# Reading the interface of a minibinder against a DUF427 protein

The starting design is an 87-residue minibinder, modelled lying across a loop-rich, largely acidic surface of a DUF427 domain-containing protein from Caulobacterales.

Target sequence: MTKPDPNHPITVAPATTRWRAVFGGHVIADSADALVLNEKAYPPVIYFPREDVEMVFLSRTDRRTHCPHKGDAAYYTIARDGRIAENAVWTYETPYDHVAPIAGRLAFYPDQVELHAVDDAAVNPHHRETDVDAIVQHTDAGDGRSQREHWPANVETPGLDGGGR

Starting binder: SEELIKRMEEVAEKLKEKLKPFKEVKMIFVRKVEPKDIVIAVEDDEDYFEVKEKLKPIIRKEKKGVGVAIVRLPKREEDRKKLESQA

The predicted pose of the binder on its target:
């Protein structure tokens, strides 16, 4: 078991909002139980429970990567409606103990999958201008992924195949 | 592999029994292509998310380590048939 590295901080916490992943106009993940992983100053990563992902559109690939801080990653390709995003999904089946909560959860590369925090604006129909700006800022984090054609450094990770489901 | 499929079919039959009260659940079958999962297709309407959340604790209790995928039932019949063909 690899110990936490104080020079490489990682936190994992429940998301405070519902999250959706959208591929080619189709909802492929939708969860109120997502986790947010923060690693150093990298952008946050949303980890979806497998049961909240439409796995029928995902195919396991041979890609494997190793992260010295998280463990071995396995990958899936998304295919739907003639669109293909190769190795756009990763998972850690047996991550190290300090990030154990992400085990078996799925994460998506934001340059290939739209990630949205679902705002409950319907319960607050008249937001103050400041409150609306704060909500937009949270959803902007998801939008930046399609314009950030670059992967975060923390996705250079190996995978463990076969822990499955 | 044959033993896995048989186990998955047993779990799928139990899920069909336990999920029978949910009229929104339209299909339950063992997916024979990779990744192998029991597929539960749920009506894709405004209640989809709430129904899915009600199914999850039941599925967790019954799945016995078998993979389970909850999906939105495709709206077009042609796409429903493609999903069914994975059985």
């Amino acid at each position: 078991m690899t110990k936490p590295d104080p020079n490489h901080p990682i936190t994992v916490a429940p998301a405070t909002t519902r999250w959706r992943a959208v591929f080619g106009g189709h909802v492929i993940a939708d969860s109120a139980d997502a986790l947010v992983l923060n690693e150093k100053a990298y952008p946050p990563v949303i980890y979806f429970p497998r049961e909240d992902v439409e796995m029928v559109f995902l195919s396991r690939t041979d890609r494997r990567t190793h992260c010295p801080h998280k463990g071995d990653a396995a990958y899936y390709t998304i295919a739907r409606d003639g669109r293909i995003a190769e190795n756009a999904v990763w998972t850690y089946e047996t991550p190290y103990d300090h990030v154990a909560p992400i085990a078996g959860r799925l994460a998506f590369y934001p340059d290939q999958v739209e990630l949205h925090a679902v705002d409950d604006a319907a319960v607050n129909p008249h937001h103050r201008e400041t409150d609306v700006d704060a909500i937009v800022q949270h959803t902007d984090a998801g939008d930046g992924r399609s314009q950030r054609e670059h992967w975060p450094a923390n996705v250079e990770t190996p995978g463990l195949d076969g822990g499955g489901r | 592999s044959e033993e896995l499929i048989k186990r998955m079919e047993e779990v799928a039959e139990k899920l069909k029994e336990k999920l029978k009260p949910f009229k929104e659940v339209k299909m339950i079958f063992v997916r024979k292509v990779e990744p192998k999962d029991i597929v539960i297709a749920v009506e894709d309407d405004e209640d989809y998310f709430e129904v899915k959340e009600k199914l999850k604790p039941i599925i967790r209790k019954e799945k016995k380590g078998v993979g389970v995928a909850i999906v939105r039932l495709p709206k077009r019949e042609e796409d429903r048939k493609k999903l069914e063909s994975q059985a």

The structures and all effects on binding described here come from computer prediction, not from experiments.

The binder's second helix sets Phe49 against target Arg18, Asp30 and Ser31, while its Lys52, Lys56 and Arg60 pair with acids among target Asp33, Glu51 and Asp52. Binder Val39, Ala69, Val71 and Leu83 cover the target loop from Glu54 to Val56, whose backbone hydrogen-bonds with binder Arg31 and Arg72. Binder Asp37 pairs with target Arg50.

Each candidate carries one binder mutation and is compared with the incumbent, the best design so far.

## 1. Q86M

Q: Binder Gln86, in the third helix, only grazes target Val56. What does methionine do here?

A: It is predicted to impair binding. The model cannot place the binder reliably, so a more hydrophobic side chain apparently gains nothing useful beside the valine.

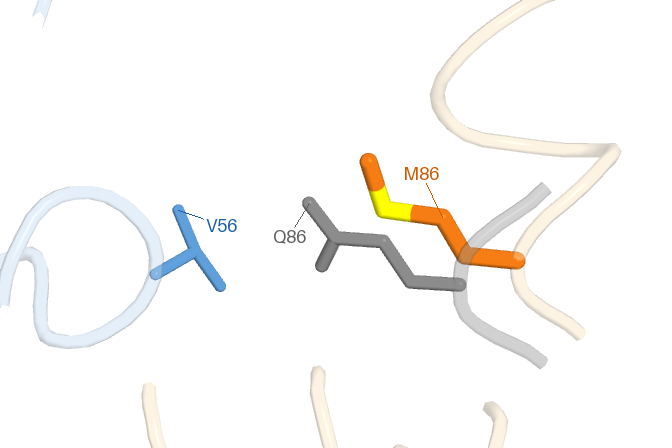
Q86M near target Val56, with the variant laid onto the earlier pose; the old side chain is gray, the new one orange and target residues blue. Here and below, any dashes link polar atoms that lie close in one sampled model; the text counts only contacts that most of the models share.

## 2. Q86F

Q: What if the same Gln86, at the fringe of target Val56, becomes phenylalanine?

A: Predicted binding is again impaired, and the pose is uncertain. Both replacements are nonpolar, which suggests that glutamine's polar amide suits this edge better.

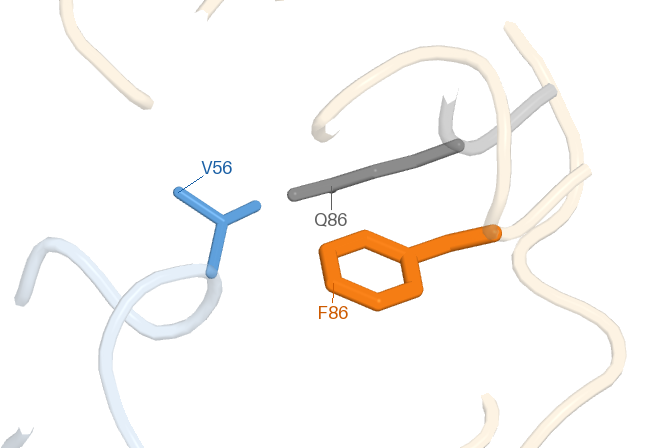
Q86F beside target Val56.

## 3. K82F

Q: Binder Lys82, also in the third helix, has no lasting contact with the target. How does phenylalanine fare?

A: The mutation is predicted to improve binding greatly, and this candidate becomes the incumbent. Phe82 rests against target Phe57, probably burying nonpolar surface that lysine left uncovered. Elsewhere, binder Arg31 reaches the backbone of target Leu58. Target Glu51 gains a salt bridge from binder Lys63 and a backbone hydrogen bond from binder Ile70, though binder Lys56 stops leaning on it.

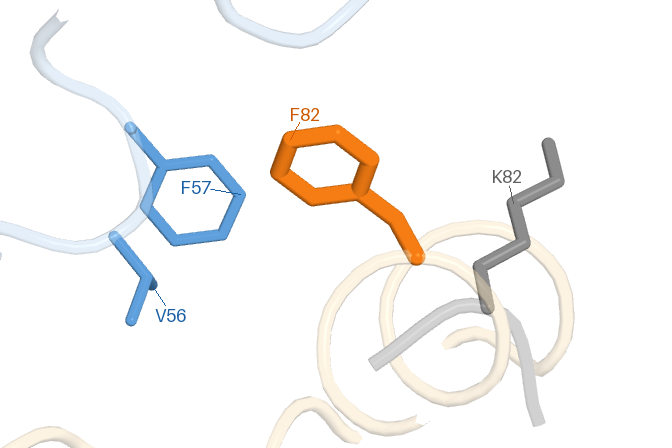
K82F with target Val56 and Phe57.

## 4. D37G

Q: Binder Asp37 sits in a loop and forms a salt bridge with target Arg50. What follows from changing it to glycine?

A: Binding is predicted to be severely impaired, and no dependable pose emerges. Glycine removes the charge and makes the backbone more flexible, and either could be responsible.

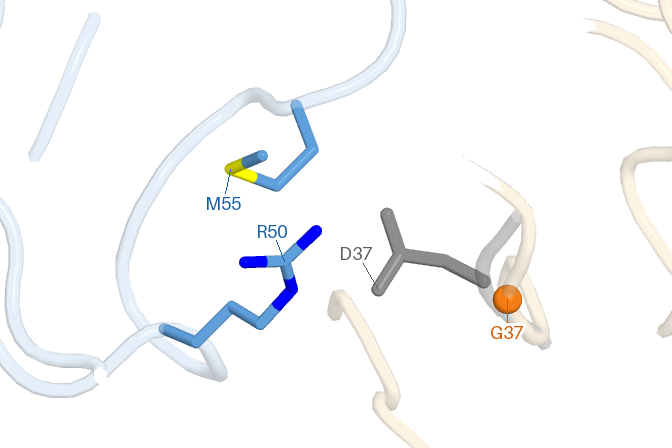
D37G near target Arg50 and Met55, with the variant laid onto the earlier pose.

## 5. K52H

Q: Binder Lys52 hydrogen-bonds to the backbone of target Asp30 and pairs with target Asp52. What happens with histidine?

A: The prediction is a large impairment. His52 touches target Asp52 and hydrogen-bonds to the backbone of Glu51, but both original bonds are gone. Shorter and mostly neutral, histidine probably lacks the reach and charge this acidic patch calls for.

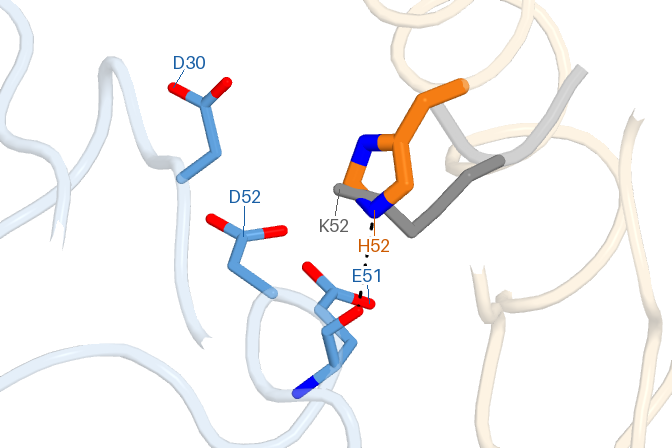
K52H among target Asp30, Glu51 and Asp52.

## 6. R31F

Q: From a loop, binder Arg31 lies against target Val56 and hydrogen-bonds to the backbone of Met55, Val56 and Leu58. What does phenylalanine do in its place?

A: It is predicted to impair binding heavily. Phe31 finds no stable partner and the binder shifts, breaking links from binder Asp79 to target Arg80, Phe82 to target Phe57, and Gln86 to the target's Val56 backbone. Arginine likely anchors the pose by donating hydrogen bonds to backbone carbonyls, which a phenyl ring cannot do.

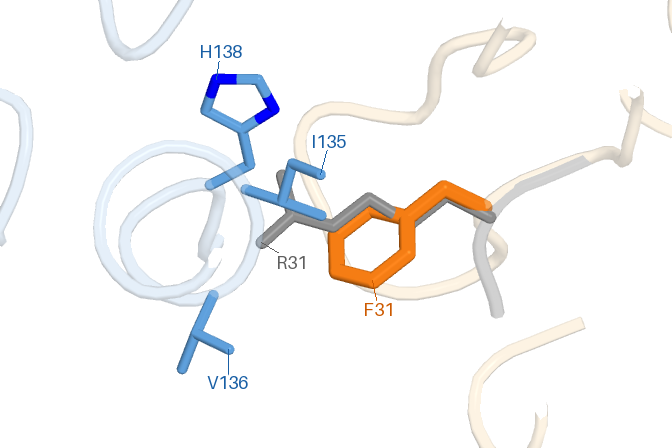
R31F with target Ile135, Val136 and His138, with the old binder laid onto the new pose.

## 7. K56L

Q: Binder Lys56, in the second helix, bridges target Asp33 and Asp52 and lies against the latter. How does leucine compare?

A: Predicted binding is greatly impaired, leaving the placement uncertain. Leucine keeps some hydrocarbon bulk, but presumably leaves the target's carboxylates without a countercharge.

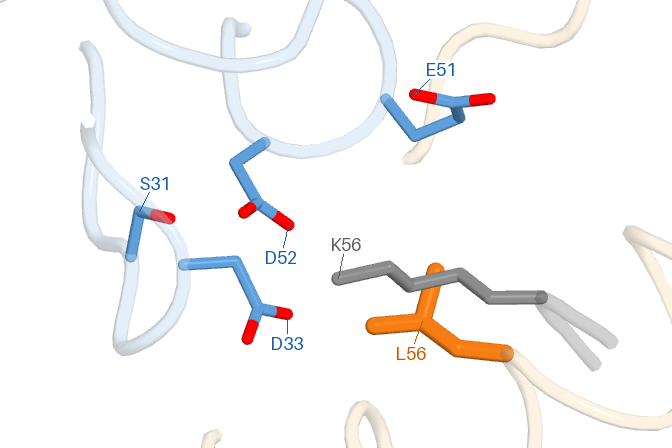
K56L near target Ser31, Asp33, Glu51 and Asp52.

## 8. R60K

Q: One turn along, binder Arg60 forms salt bridges with target Asp33 and Glu51. What is the effect of lysine?

A: This mutation is predicted to impair binding. Although still positive, Lys60 holds no consistent contact. Arginine's longer reach and broad guanidinium group may be what lets it span these acids.

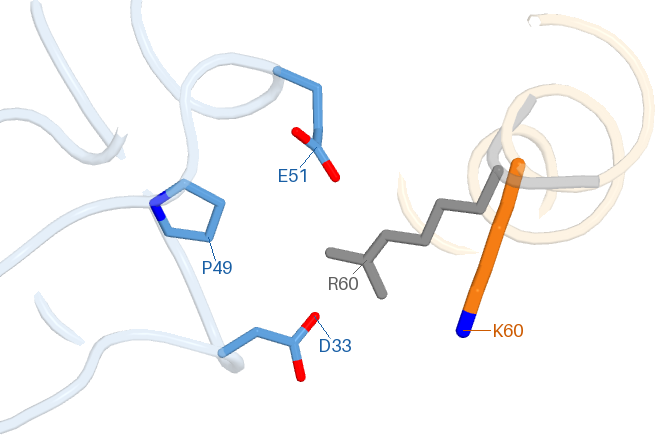
R60K with target Asp33, Pro49 and Glu51.

## 9. R76H

Q: Binder Arg76, in a loop, pairs with target Asp81. What changes with histidine?

A: Predicted binding stays about level, and the incumbent is kept. His76 loses the salt bridge, while binder Asp79 comes to touch target Phe57. Either the bridge contributes little or the new contact offsets its loss.

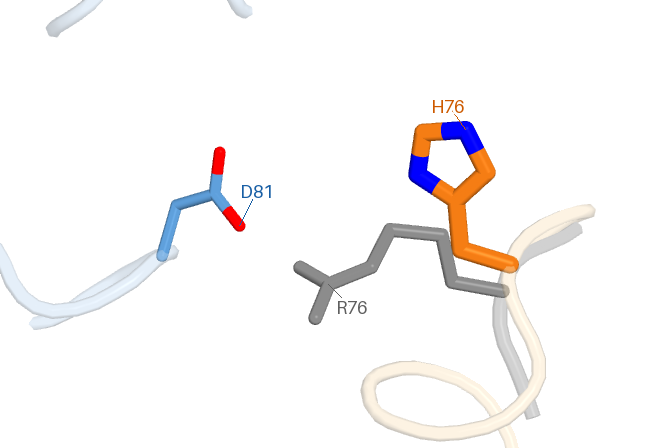
R76H near target Asp81.

## 10. F49H

Q: Binder Phe49 nestles against target Arg18, Asp30 and Ser31. How does a histidine ring do there?

A: A large impairment of binding is predicted. His49 hydrogen-bonds to target Arg18 and Asp30 and still touches Asp30, but no longer lies against Arg18 or Ser31. The broad nonpolar ring seems worth more than the added hydrogen bonds, which must compete with water.

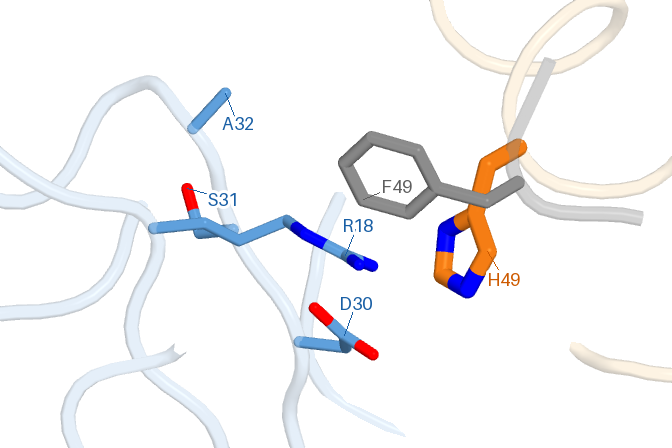
F49H with target Arg18, Asp30, Ser31 and Ala32.

## 11. I70L

Q: Binder Ile70, in the third strand, makes a backbone-to-backbone hydrogen bond with target Glu51. What does its isomer leucine do?

A: Leucine is predicted to impair binding. It only brushes target Glu51, Val53 and Glu54, and the backbone bond disappears. Other contacts rearrange, with binder Arg31 releasing target Leu58 and binder Pro35 leaving target Tyr76. Isoleucine's beta-branched shape may hold the strand in position for bonding.

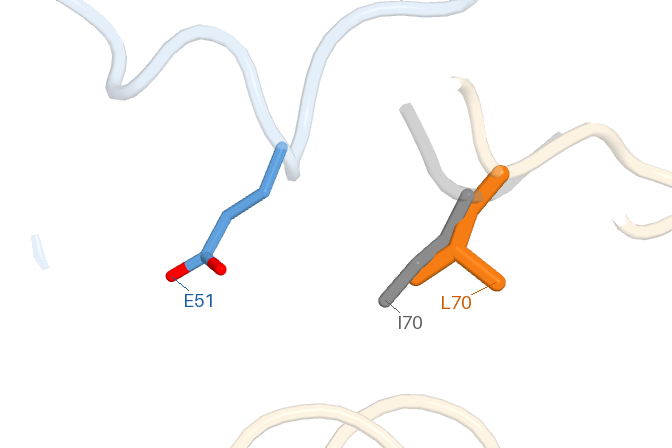
I70L beside target Glu51.

## 12. V68E

Q: Binder Val68, in the same strand, lightly touches target Arg50 and Glu51. What comes of glutamate?

A: Binding is predicted to be sharply impaired. Glu68 presses against target Glu51, and the pose moves. Binder Lys63 and Ile70 lose their bonds to Glu51, and binder Asp79 parts from target Arg80. Repulsion between the glutamates is the likely cause.

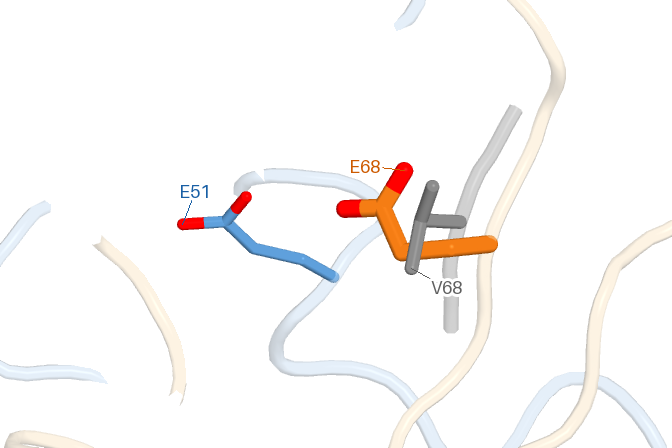
V68E beside target Glu51.

## 13. V71S

Q: Binder Val71, also in the third strand, lies against target Glu54 and Val56. How does serine fare?

A: Serine is predicted to improve binding, so this candidate, which retains K82F, becomes the incumbent. Ser71 hydrogen-bonds to target Glu54, and a small hydroxyl plausibly suits that polar neighbor better than valine does. Binder Pro35 gains contact with target Ser59, and binder Asp37 with target Met55. The gain comes despite binder Arg72 losing its salt bridges to target Asp30 and Glu54.

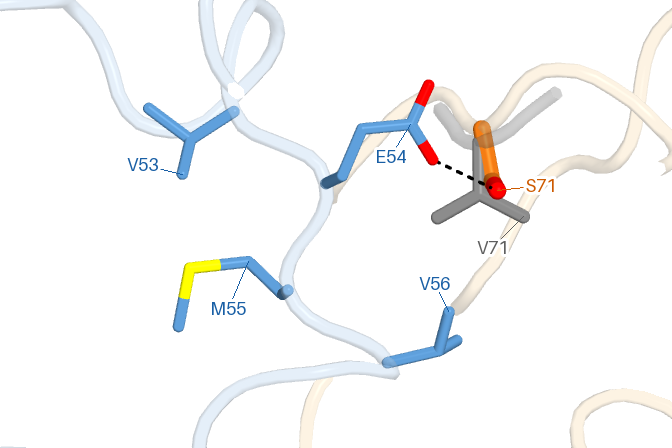
V71S with target Val53, Glu54, Met55 and Val56.

## 14. K75Y

Q: Binder Lys75 sits in a loop with no regular target partner. What does tyrosine do here?

A: The model predicts impaired binding. Tyr75 finds no partner either. Binder Arg72 regains target Asp30 and binder Phe82 touches target Val56, while binder Pro35 leaves target Ser59 and binder Gln86 loses its bond to the Val56 backbone. These scattered changes offer no clear explanation.

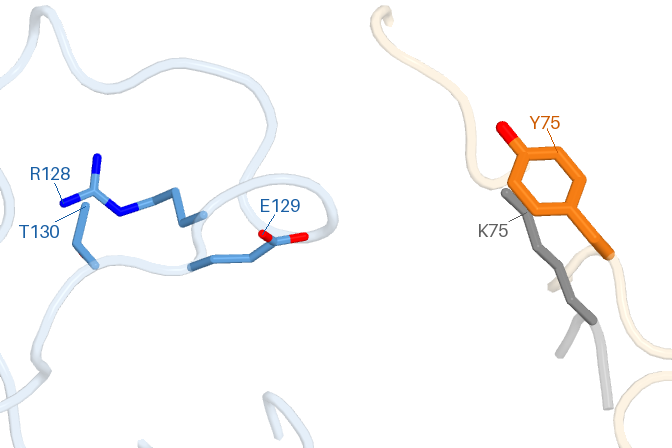
K75Y with target Arg128, Glu129 and Thr130.

## 15. P35L

Q: Binder Pro35, in a loop, rests on target Ser59 and Tyr76. What happens with leucine?

A: It is predicted to impair binding greatly. Leu35 keeps target Tyr76 and trades Ser59 for the target's Arg60. Amid other rearrangements, binder Asp37 leaves target Met55 and binder Lys63 loses target Glu51. Proline's compact, rigid ring probably shapes the loop so that its neighbors fit.

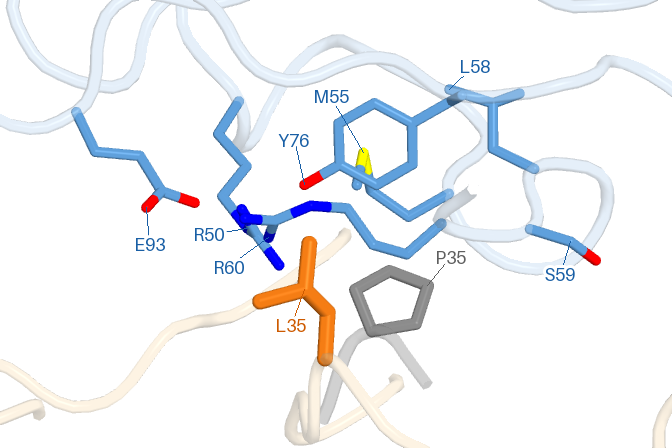
P35L among target Arg50, Met55, Leu58, Ser59, Arg60, Tyr76 and Glu93.

## 16. I70A

Q: What if binder Ile70, whose backbone bonds to target Glu51, becomes alanine?

A: Predicted binding suffers a large impairment, and the model settles on no trustworthy pose. Together with I70L, this suggests that both the size and the branching of isoleucine support the strand, even though its bond to the target uses the backbone.

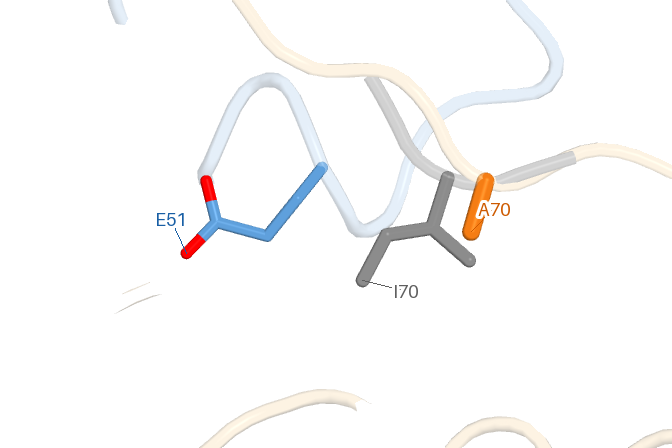
I70A beside target Glu51.

## 17. I59L

Q: Binder Ile59, in the second helix, makes only glancing contact with target Glu51. How does leucine compare?

A: This swap is predicted to impair binding. Leu59 grazes Glu51 much as before, so the contacts do not explain the result. Altered packing within the binder is one possibility.

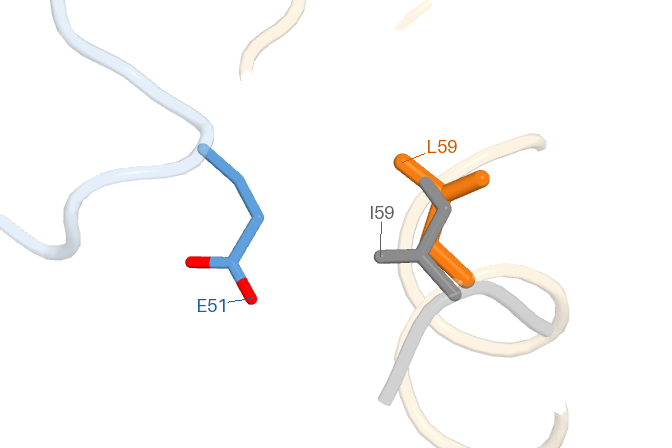
I59L near target Glu51.

## The final design

The best design overall carries K82F/V71S. It is predicted to bind far better than the start, and its interface is modelled with confidence.

Final binder: SEELIKRMEEVAEKLKEKLKPFKEVKMIFVRKVEPKDIVIAVEDDEDYFEVKEKLKPIIRKEKKGVGVAISRLPKREEDRKFLESQA

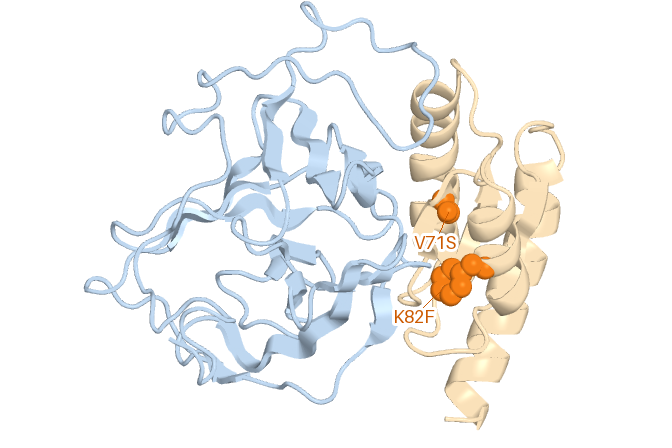
The final complex, with the target pale blue, the binder pale orange and the side chains that differ from the start as orange spheres.

## What this target wants from a binder

At the target's acidic patch of Asp33, Glu51 and Asp52, the predictions favor long, positive side chains: binder Lys52, Lys56 and specifically arginine at position 60, with Lys63 alongside. Nearby, they favor binder Phe49 against target Arg18 and Asp30.

Along the target loop from Glu54 to Leu58, they favor matching each residue's chemistry. Binder Phe82 covers target Phe57, Ser71 offers Glu54 a hydroxyl, and Arg31 bonds to the loop's backbone, as does the polar Gln86. Binder Val39, Ala69 and Leu83 add nonpolar contact with target Met55 and Val56, though none was varied.

They also favor keeping binder Asp37 opposite target Arg50, and keeping Pro35, Ile59 and Ile70, whose shapes appear to matter. Binder position 76 is more tolerant, accepting histidine.

The changes to avoid, by these predictions, are removing positive charge from the acidic patch, putting an acid at binder position 68 beside target Glu51, and adding hydrophobic bulk at positions 31, 75 or 86. Nonpolar surface helps in these models where a matching partner, such as target Phe57, lies within reach.